Target, a DUF4183 domain-containing protein from Bacillales: MAGVKTLINTTTATLQITLYARAGSNPVNQGPALNVTLLPNQTLTVQYGSDANPFLNGIAVFTIANNDLYSKVQFVLARGSELDNVLNNNNVLVISKVLTDYLITGVVSPFFPS

Starting design, a 65-residue minibinder: MLKLKDVRFKMRIEFEDGSIIDIEVRNGQLFIEAKNKKPSEELQNLKRRLAIDTTEEVEEIAKKQ

The two are predicted to dock like this:
């Protein structure tokens, strides 16, 4: 089965999100990317990777809002890292804005697909 | 023989207009962030509040779905 994630944009900005799948079991091997546009306050459930590659290796967040540029990308380099747990042990990823930063928080929720 | 345990790298590029680029490798992760505004010192307190608020927010969103 491919991977499934629910993305929630709690910000007032339109976000360009990229989910990077893992190729195989080694996080240094990148799989295909999925590009998603999240409108303000939008919730989307997406599928990524493939039956053989159901894990994420990275996430990117990009926006320009009121001439405020923000771009962030994070990649997993080692299995079991904090980012690996955020991306692969939670069925929901919430994107929030705190002051000047966009933060990604993992949440386990029984009300969304796993 | 030397064996690699961890790689740590941190660099910030600051521009005169307050824009920044942060690059960090640590704990098995690569982080790159670019933005127009330098982080404030208030951020840690807001991050703690965010963790609590985020869980409640997901539950409220699920009720609307």
């Amino acid at each position: 089965m491919a991977g499934v994630k629910t993305l929630i944009n709690t910000t007032t900005a339109t976000l360009q999100i990229t989910l990077y799948a893992r190729a195989g079991s080694n996080p240094v091997n990148q799989g295909p990317a999925l590009n998603v546009t999240l409108l303000p306050n939008q919730t989307l459930t997406v599928q990524y990777g493939s039956d053989a590659n159901p894990f994420l290796n990275g996430i990117a967040v990009f926006t320009i809002a009121n001439n405020d540029l923000y771009s962030k990308v994070q990649f997993v380099l080692a299995r079991g890292s904090e980012l690996d747990n955020v991306l692969n042990n939670n069925n929901v990823l919430v994107i929030s804005k705190v002051l000047t930063d966009y933060l990604i928080t993992g949440v386990v929720s029984p009300f969304f697909p796993s | 023989m030397l064996k690699l345990k961890d790689v740590r790298f941190k660099m910030r590029i600051e521009f005169e207009d307050g824009s920044i680029i942060d690059i960090e490798v640590r704990n098995g992760q690569l982080f790159i962030e670019a933005k127009n505004k330098k982080p404030s010192e208030e951020l840690q307190n807001l991050k703690r509040r965010l963790a609590i608020d985020t869980t409640e927010e997901v539950e409220e969103i699920a009720k609307k779905q």

The site centered on a target strand running from D68 to V76. The binder's third strand, Q29 to N36, paired with it through backbone hydrogen bonds, while the binder's helix initially lay across target residues including V98, L103 and F112. All structures and outcomes here were computed, and none was confirmed by experiment. Each mutant was made from, and compared with, the working design, meaning the best one so far.

The first mutant, P39->V/K47->R, had weaker predicted binding. Binder P39, in a loop, had grazed target T100, and K47, in the helix, had rested against target L103. The mutant could not be placed on the target with confidence. Losing proline's stiffness may have loosened the loop, but either swap could have been responsible.

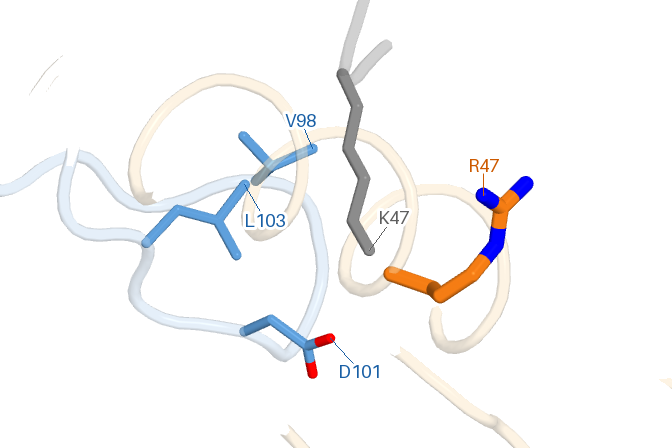
K47->R overlaid on the earlier pose, with the old side chain in gray, the new one in orange, and target V98, D101 and L103 in blue. The close-ups each come from a single predicted structure, whose polar contacts are dashed; the text goes by what most predictions agree on, which may be fewer bonds.

Predicted affinity decreased with Q29->K/V58->W. The binder's strand residue Q29 had hydrogen-bonded to the backbone of target E82 and L83, while its helix residue V58 had nestled among target I8, V107 and F112. No reliable pose emerged to show whether the added charge or the bulky ring was at fault.

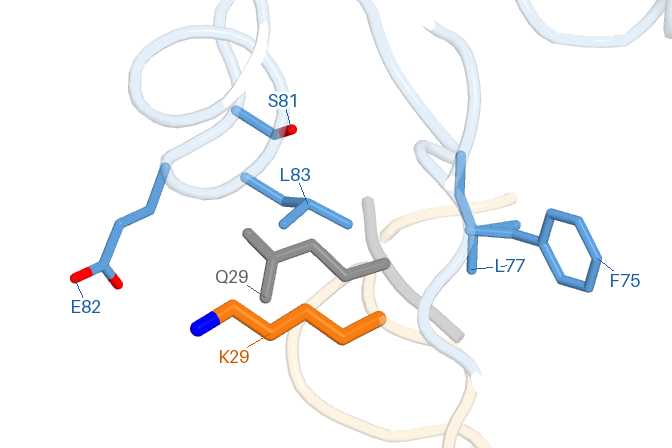
Q29->K beside target F75, L77, S81, E82 and L83.

I32->V/A62->L left predicted binding about the same. The smaller valine kept the binder strand's backbone bond and packing with target V73. In the helix, position 62 left target F111 and F112 and just brushed L77 as the pose shifted. Binder Q44 and K47 gained hydrogen bonds to target S71, while other contacts fell away. Neither swap was kept.

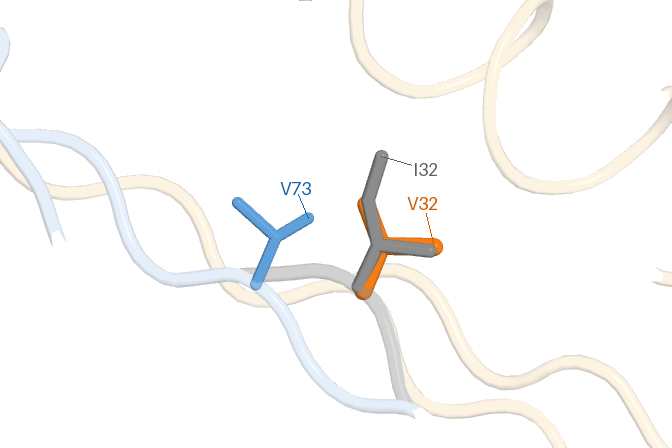
I32->V next to target V73.

K35->T/V58->Q was a poorer predicted binder. On the binder strand, K35 had lain against target Y70, hydrogen-bonded to T100 and formed a salt bridge with D101. Threonine is short and uncharged, and glutamine at 58 put a polar group where valine had met hydrophobic partners. Either could have hurt, and the mutant had no dependable pose.

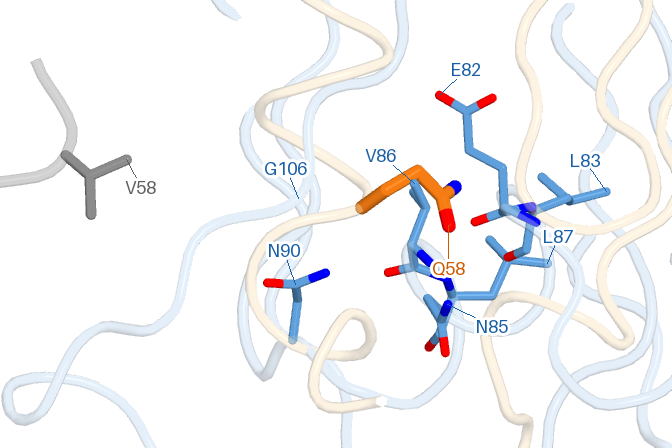
V58->Q overlaid on the earlier pose, with target E82, L83, N85, V86, L87, N90 and G106.

The single swap N36->Q weakened predicted binding. At the end of the binder strand, N36 had touched target D68 and L69 and hydrogen-bonded to the backbone of N67 and L69. Glutamine carries the same amide one carbon farther out, so length seemed to matter, although the mutant's placement was too uncertain to show how.

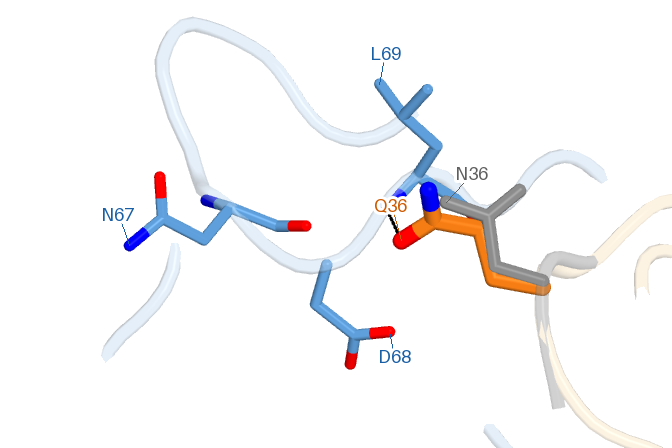
N36->Q with target N67, D68 and L69.

With Q29->R, predicted affinity fell, and no convincing complex was found. Arginine might look like a good partner for the nearby target E82, but the binder's glutamine had bonded to that residue's backbone. Together with the earlier lysine mutant, this suggested that a long, positive side chain fitted poorly here.

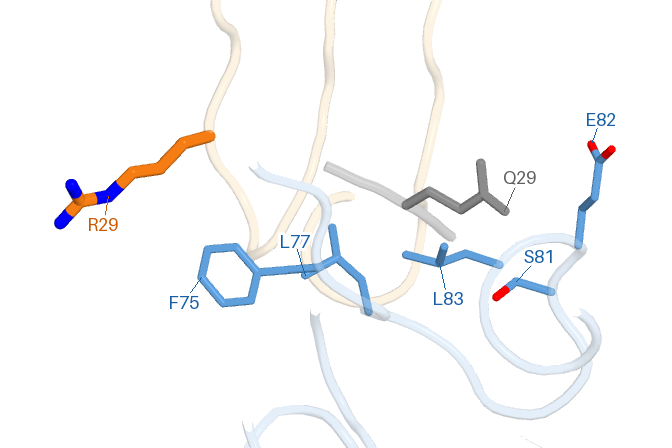
Q29->R overlaid on the earlier pose, near target F75, L77, S81, E82 and L83.

I32->V on its own made a poorer predicted binder, with no trustworthy pose. Valine suits a strand, but it offered one carbon less to pack against target V73. Since the same swap had been neutral alongside A62->L, that leucine may have offset its cost.

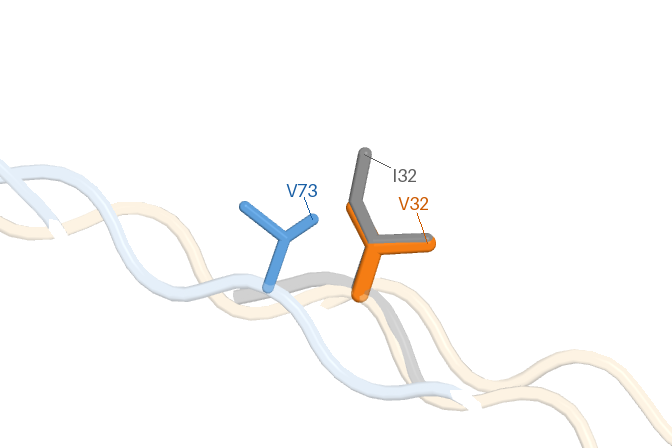
I32->V and target V73.

Predicted binding was weaker for K37->I. This binder loop lysine had leaned on target T100. A branched hydrophobic residue may have suited the loop less well than a flexible, charged one, but the modelled complex was too uncertain to confirm that.

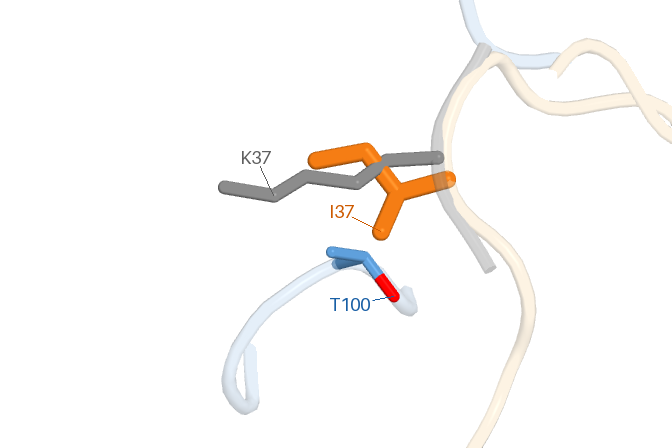
K37->I beside target T100.

Q29->V/Q65->N made little difference to predicted affinity. Binder V29 still touched target L83, though without glutamine's hydrogen bonds, and the binder's terminal residue lost its contact with target F112. Those interactions therefore looked dispensable in this pose. The starting sequence remained the working design.

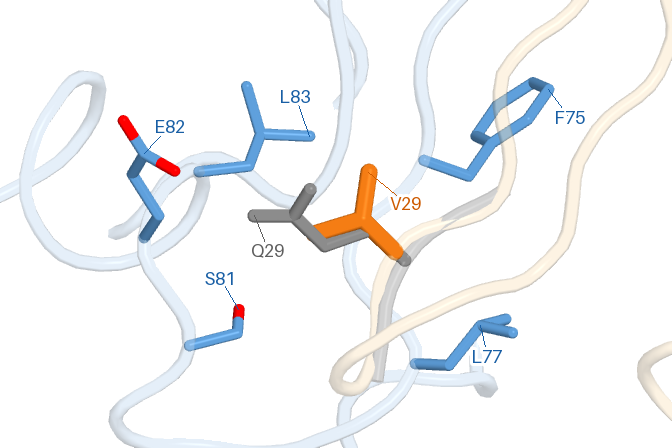
Q29->V among target F75, L77, S81, E82 and L83.

G28->Y/K35->Y lowered predicted affinity and left the binder without a clear placement. Binder G28, in the loop before the pairing strand, had made backbone bonds with target L77 and A78. Glycine can adopt turn shapes that tyrosine resists, and tyrosine at 35 could not keep the salt bridge to target D101. The two effects could not be separated.

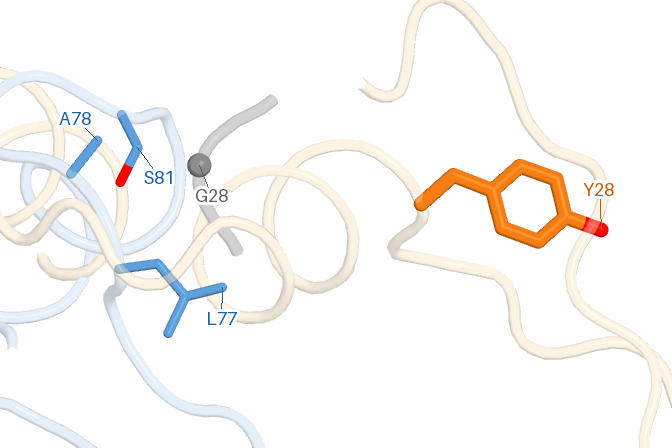
G28->Y overlaid on the earlier pose, with target L77, A78 and S81.

F31->V/T55->I made predicted binding much stronger. On the binder strand, valine lay against target K72 and Q74, as the larger phenylalanine had. In the helix, T55 had lacked a steady partner, whereas isoleucine reached target V28. The pose shifted: binder V25 met target L77, binder P39 met target L69, and binder Q29 hydrogen-bonded to target Q74 while giving up its bond to L83.

A compact, strand-favoring residue and a new hydrophobic contact may both have helped the binder settle, but neither was tested alone. This mutant became the working design.

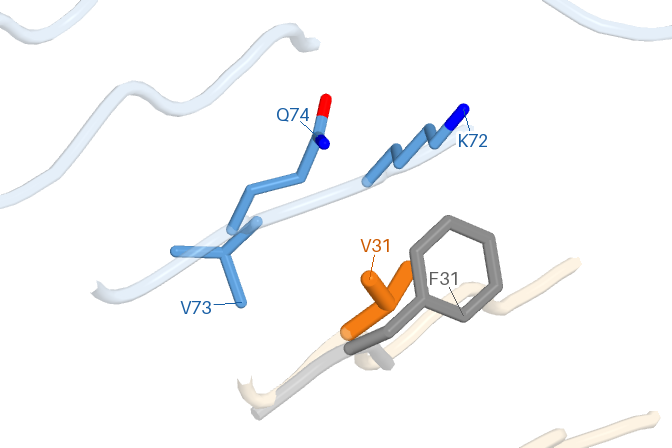
F31->V with target K72, V73 and Q74.

Predicted affinity dropped sharply with E33->D/A34->G, both in the binder strand. The shorter aspartate still touched target K72 but lost glutamate's hydrogen bond and packing with Y70. Glycine kept the backbone bond to target S71, yet its flexibility may have loosened the strand. In keeping with a disturbed strand, binder I32 no longer packed against target V73, nor binder K35 against target Y70.

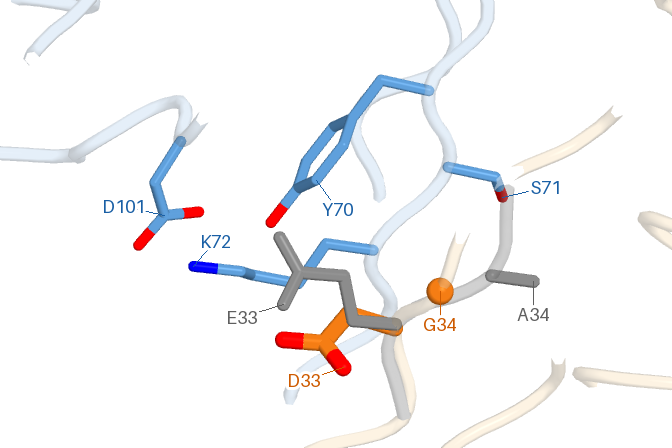
E33->D/A34->G alongside target Y70, S71, K72 and D101.

A62->K increased predicted affinity. In the working design's pose, this alanine near the end of the binder helix had no consistent contact. Lysine reached the backbone of target L77 and made a hydrogen bond, a plausible source of the gain, since its long side chain can carry an amine to a carbonyl some distance away. The swap joined F31->V/T55->I in the working design.

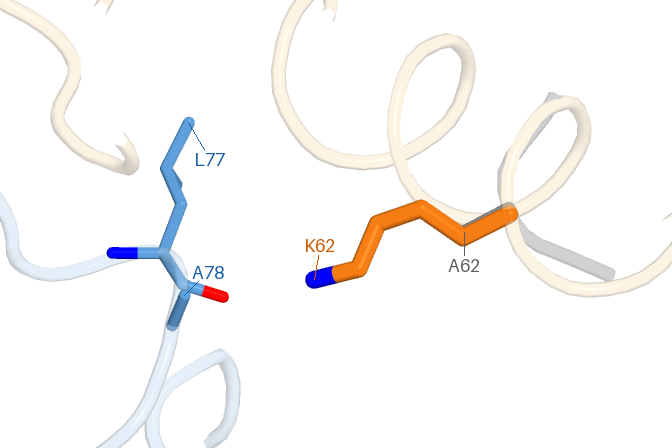
A62->K near target L77 and A78.

I32->P/E33->D was a far poorer predicted binder and had no credible pose. Binder I32 had paired with the backbone of target V73. Proline lacks the amide hydrogen used in such pairing and tends to distort strands, making it a natural suspect. However, shortening E33 also put the contact with target Y70 at risk.

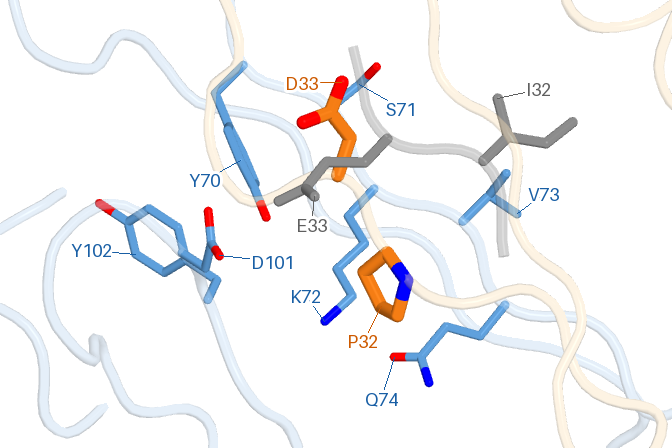
I32->P/E33->D overlaid on the earlier pose, with target Y70 through Q74, D101 and Y102.

With A34->G/K37->I, predicted binding was much weaker. Binder K37 had by now formed a salt bridge with target D68, whereas isoleucine only skimmed L69. Binder P39 also lost its hold on target L69, although G34 stayed bonded to target S71. The lost charge pair was a likely contributor, and a floppier strand may have added to it.

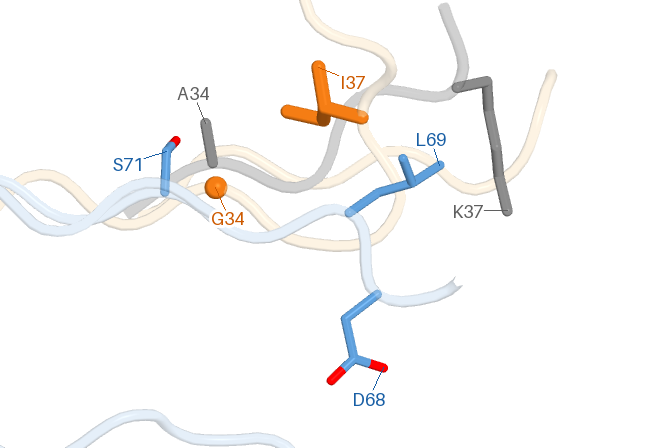
A34->G/K37->I with target D68, L69 and S71.

Q29->R, made this time in the updated working design, greatly decreased predicted affinity. The binder's glutamine had been hydrogen-bonding to target Q74 and resting on L83, and with arginine no reliable arrangement was found. Arginine had thus fared badly in both backgrounds, perhaps because of its length, its charge or both.

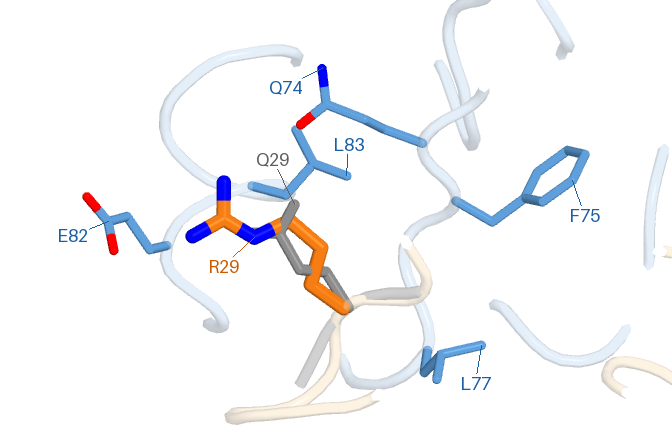
Q29->R beside target Q74, F75, L77, E82 and L83.

N36->Q in this background gave a much poorer predicted binder. The glutamine kept the backbone bond to target L69 and even added packing against it, while far along the chain binder I55 lost touch with target V28. The local contacts did not explain so large a drop, but asparagine was again preferred.

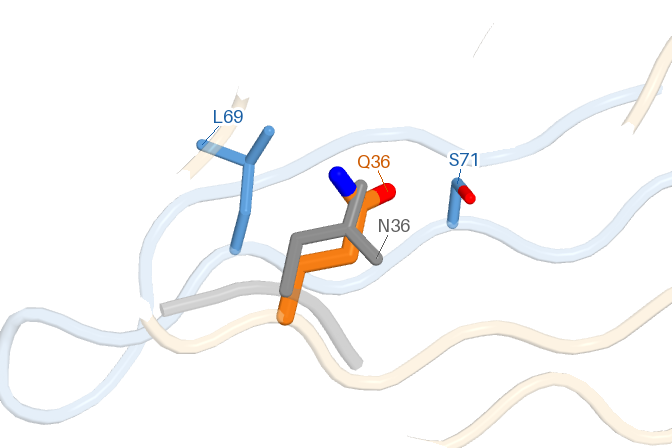
N36->Q next to target L69 and S71.

Predicted binding weakened greatly with K37->R. Despite keeping the positive charge, the binder's arginine made no salt bridge with target D68 and only brushed L69. Binder V58 and K62 lost their contacts with target L77, and new ones, such as binder A51 against target F75, evidently did not compensate. Lysine's shape seemed to matter as well as its charge.

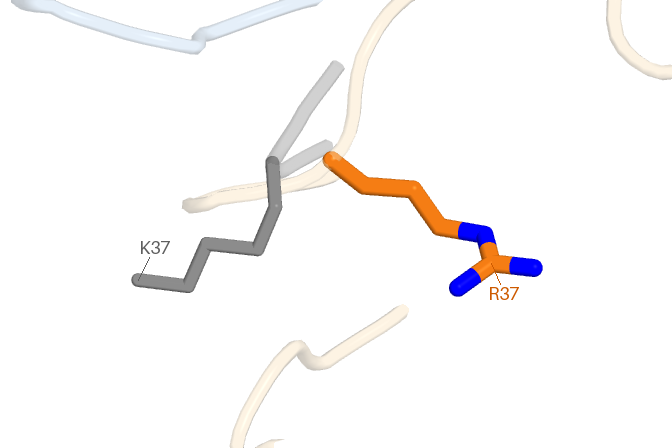
K37->R with the old binder overlaid on the new pose and no target residue near enough to draw.

The best design overall was F31->V/T55->I/A62->K, with a confidently modelled interface and far stronger predicted binding than the start.

Its sequence: MLKLKDVRFKMRIEFEDGSIIDIEVRNGQLVIEAKNKKPSEELQNLKRRLAIDTIEEVEEIKKKQ

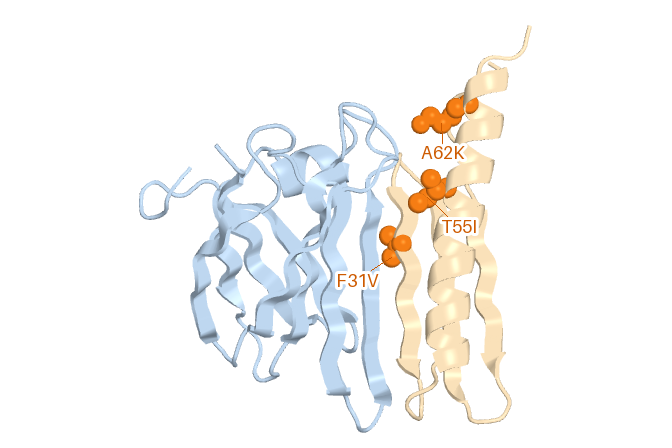
The whole final complex, with the target in pale blue, the binder in pale orange and the side chains changed by F31->V/T55->I/A62->K as orange spheres.

For this target, the predictions favored an intact pairing strand, with binder G28, L30, I32, A34 and N36 bonded to the target backbone between L69 and A78. Along it, they favored isoleucine at 32 against target V73, glutamate at 33 reaching target Y70, and lysine at 35 paired with target D101, though the last two were only changed in double mutants. At the ends, they preferred an uncharged residue such as glutamine at 29, asparagine at 36, and specifically lysine at 37 for target D68.

The gains came from a compact valine at binder position 31 together with a hydrophobic isoleucine at 55 facing target V28, and from a lysine at 62 reaching the backbone of target L77. The predictions argued against long, positive side chains at 29 and, on the evidence of double mutants, against proline or glycine within the strand and bulk at G28. They also disfavored the look-alike swaps N36->Q and K37->R, where keeping the amide or the charge was not enough to preserve predicted binding.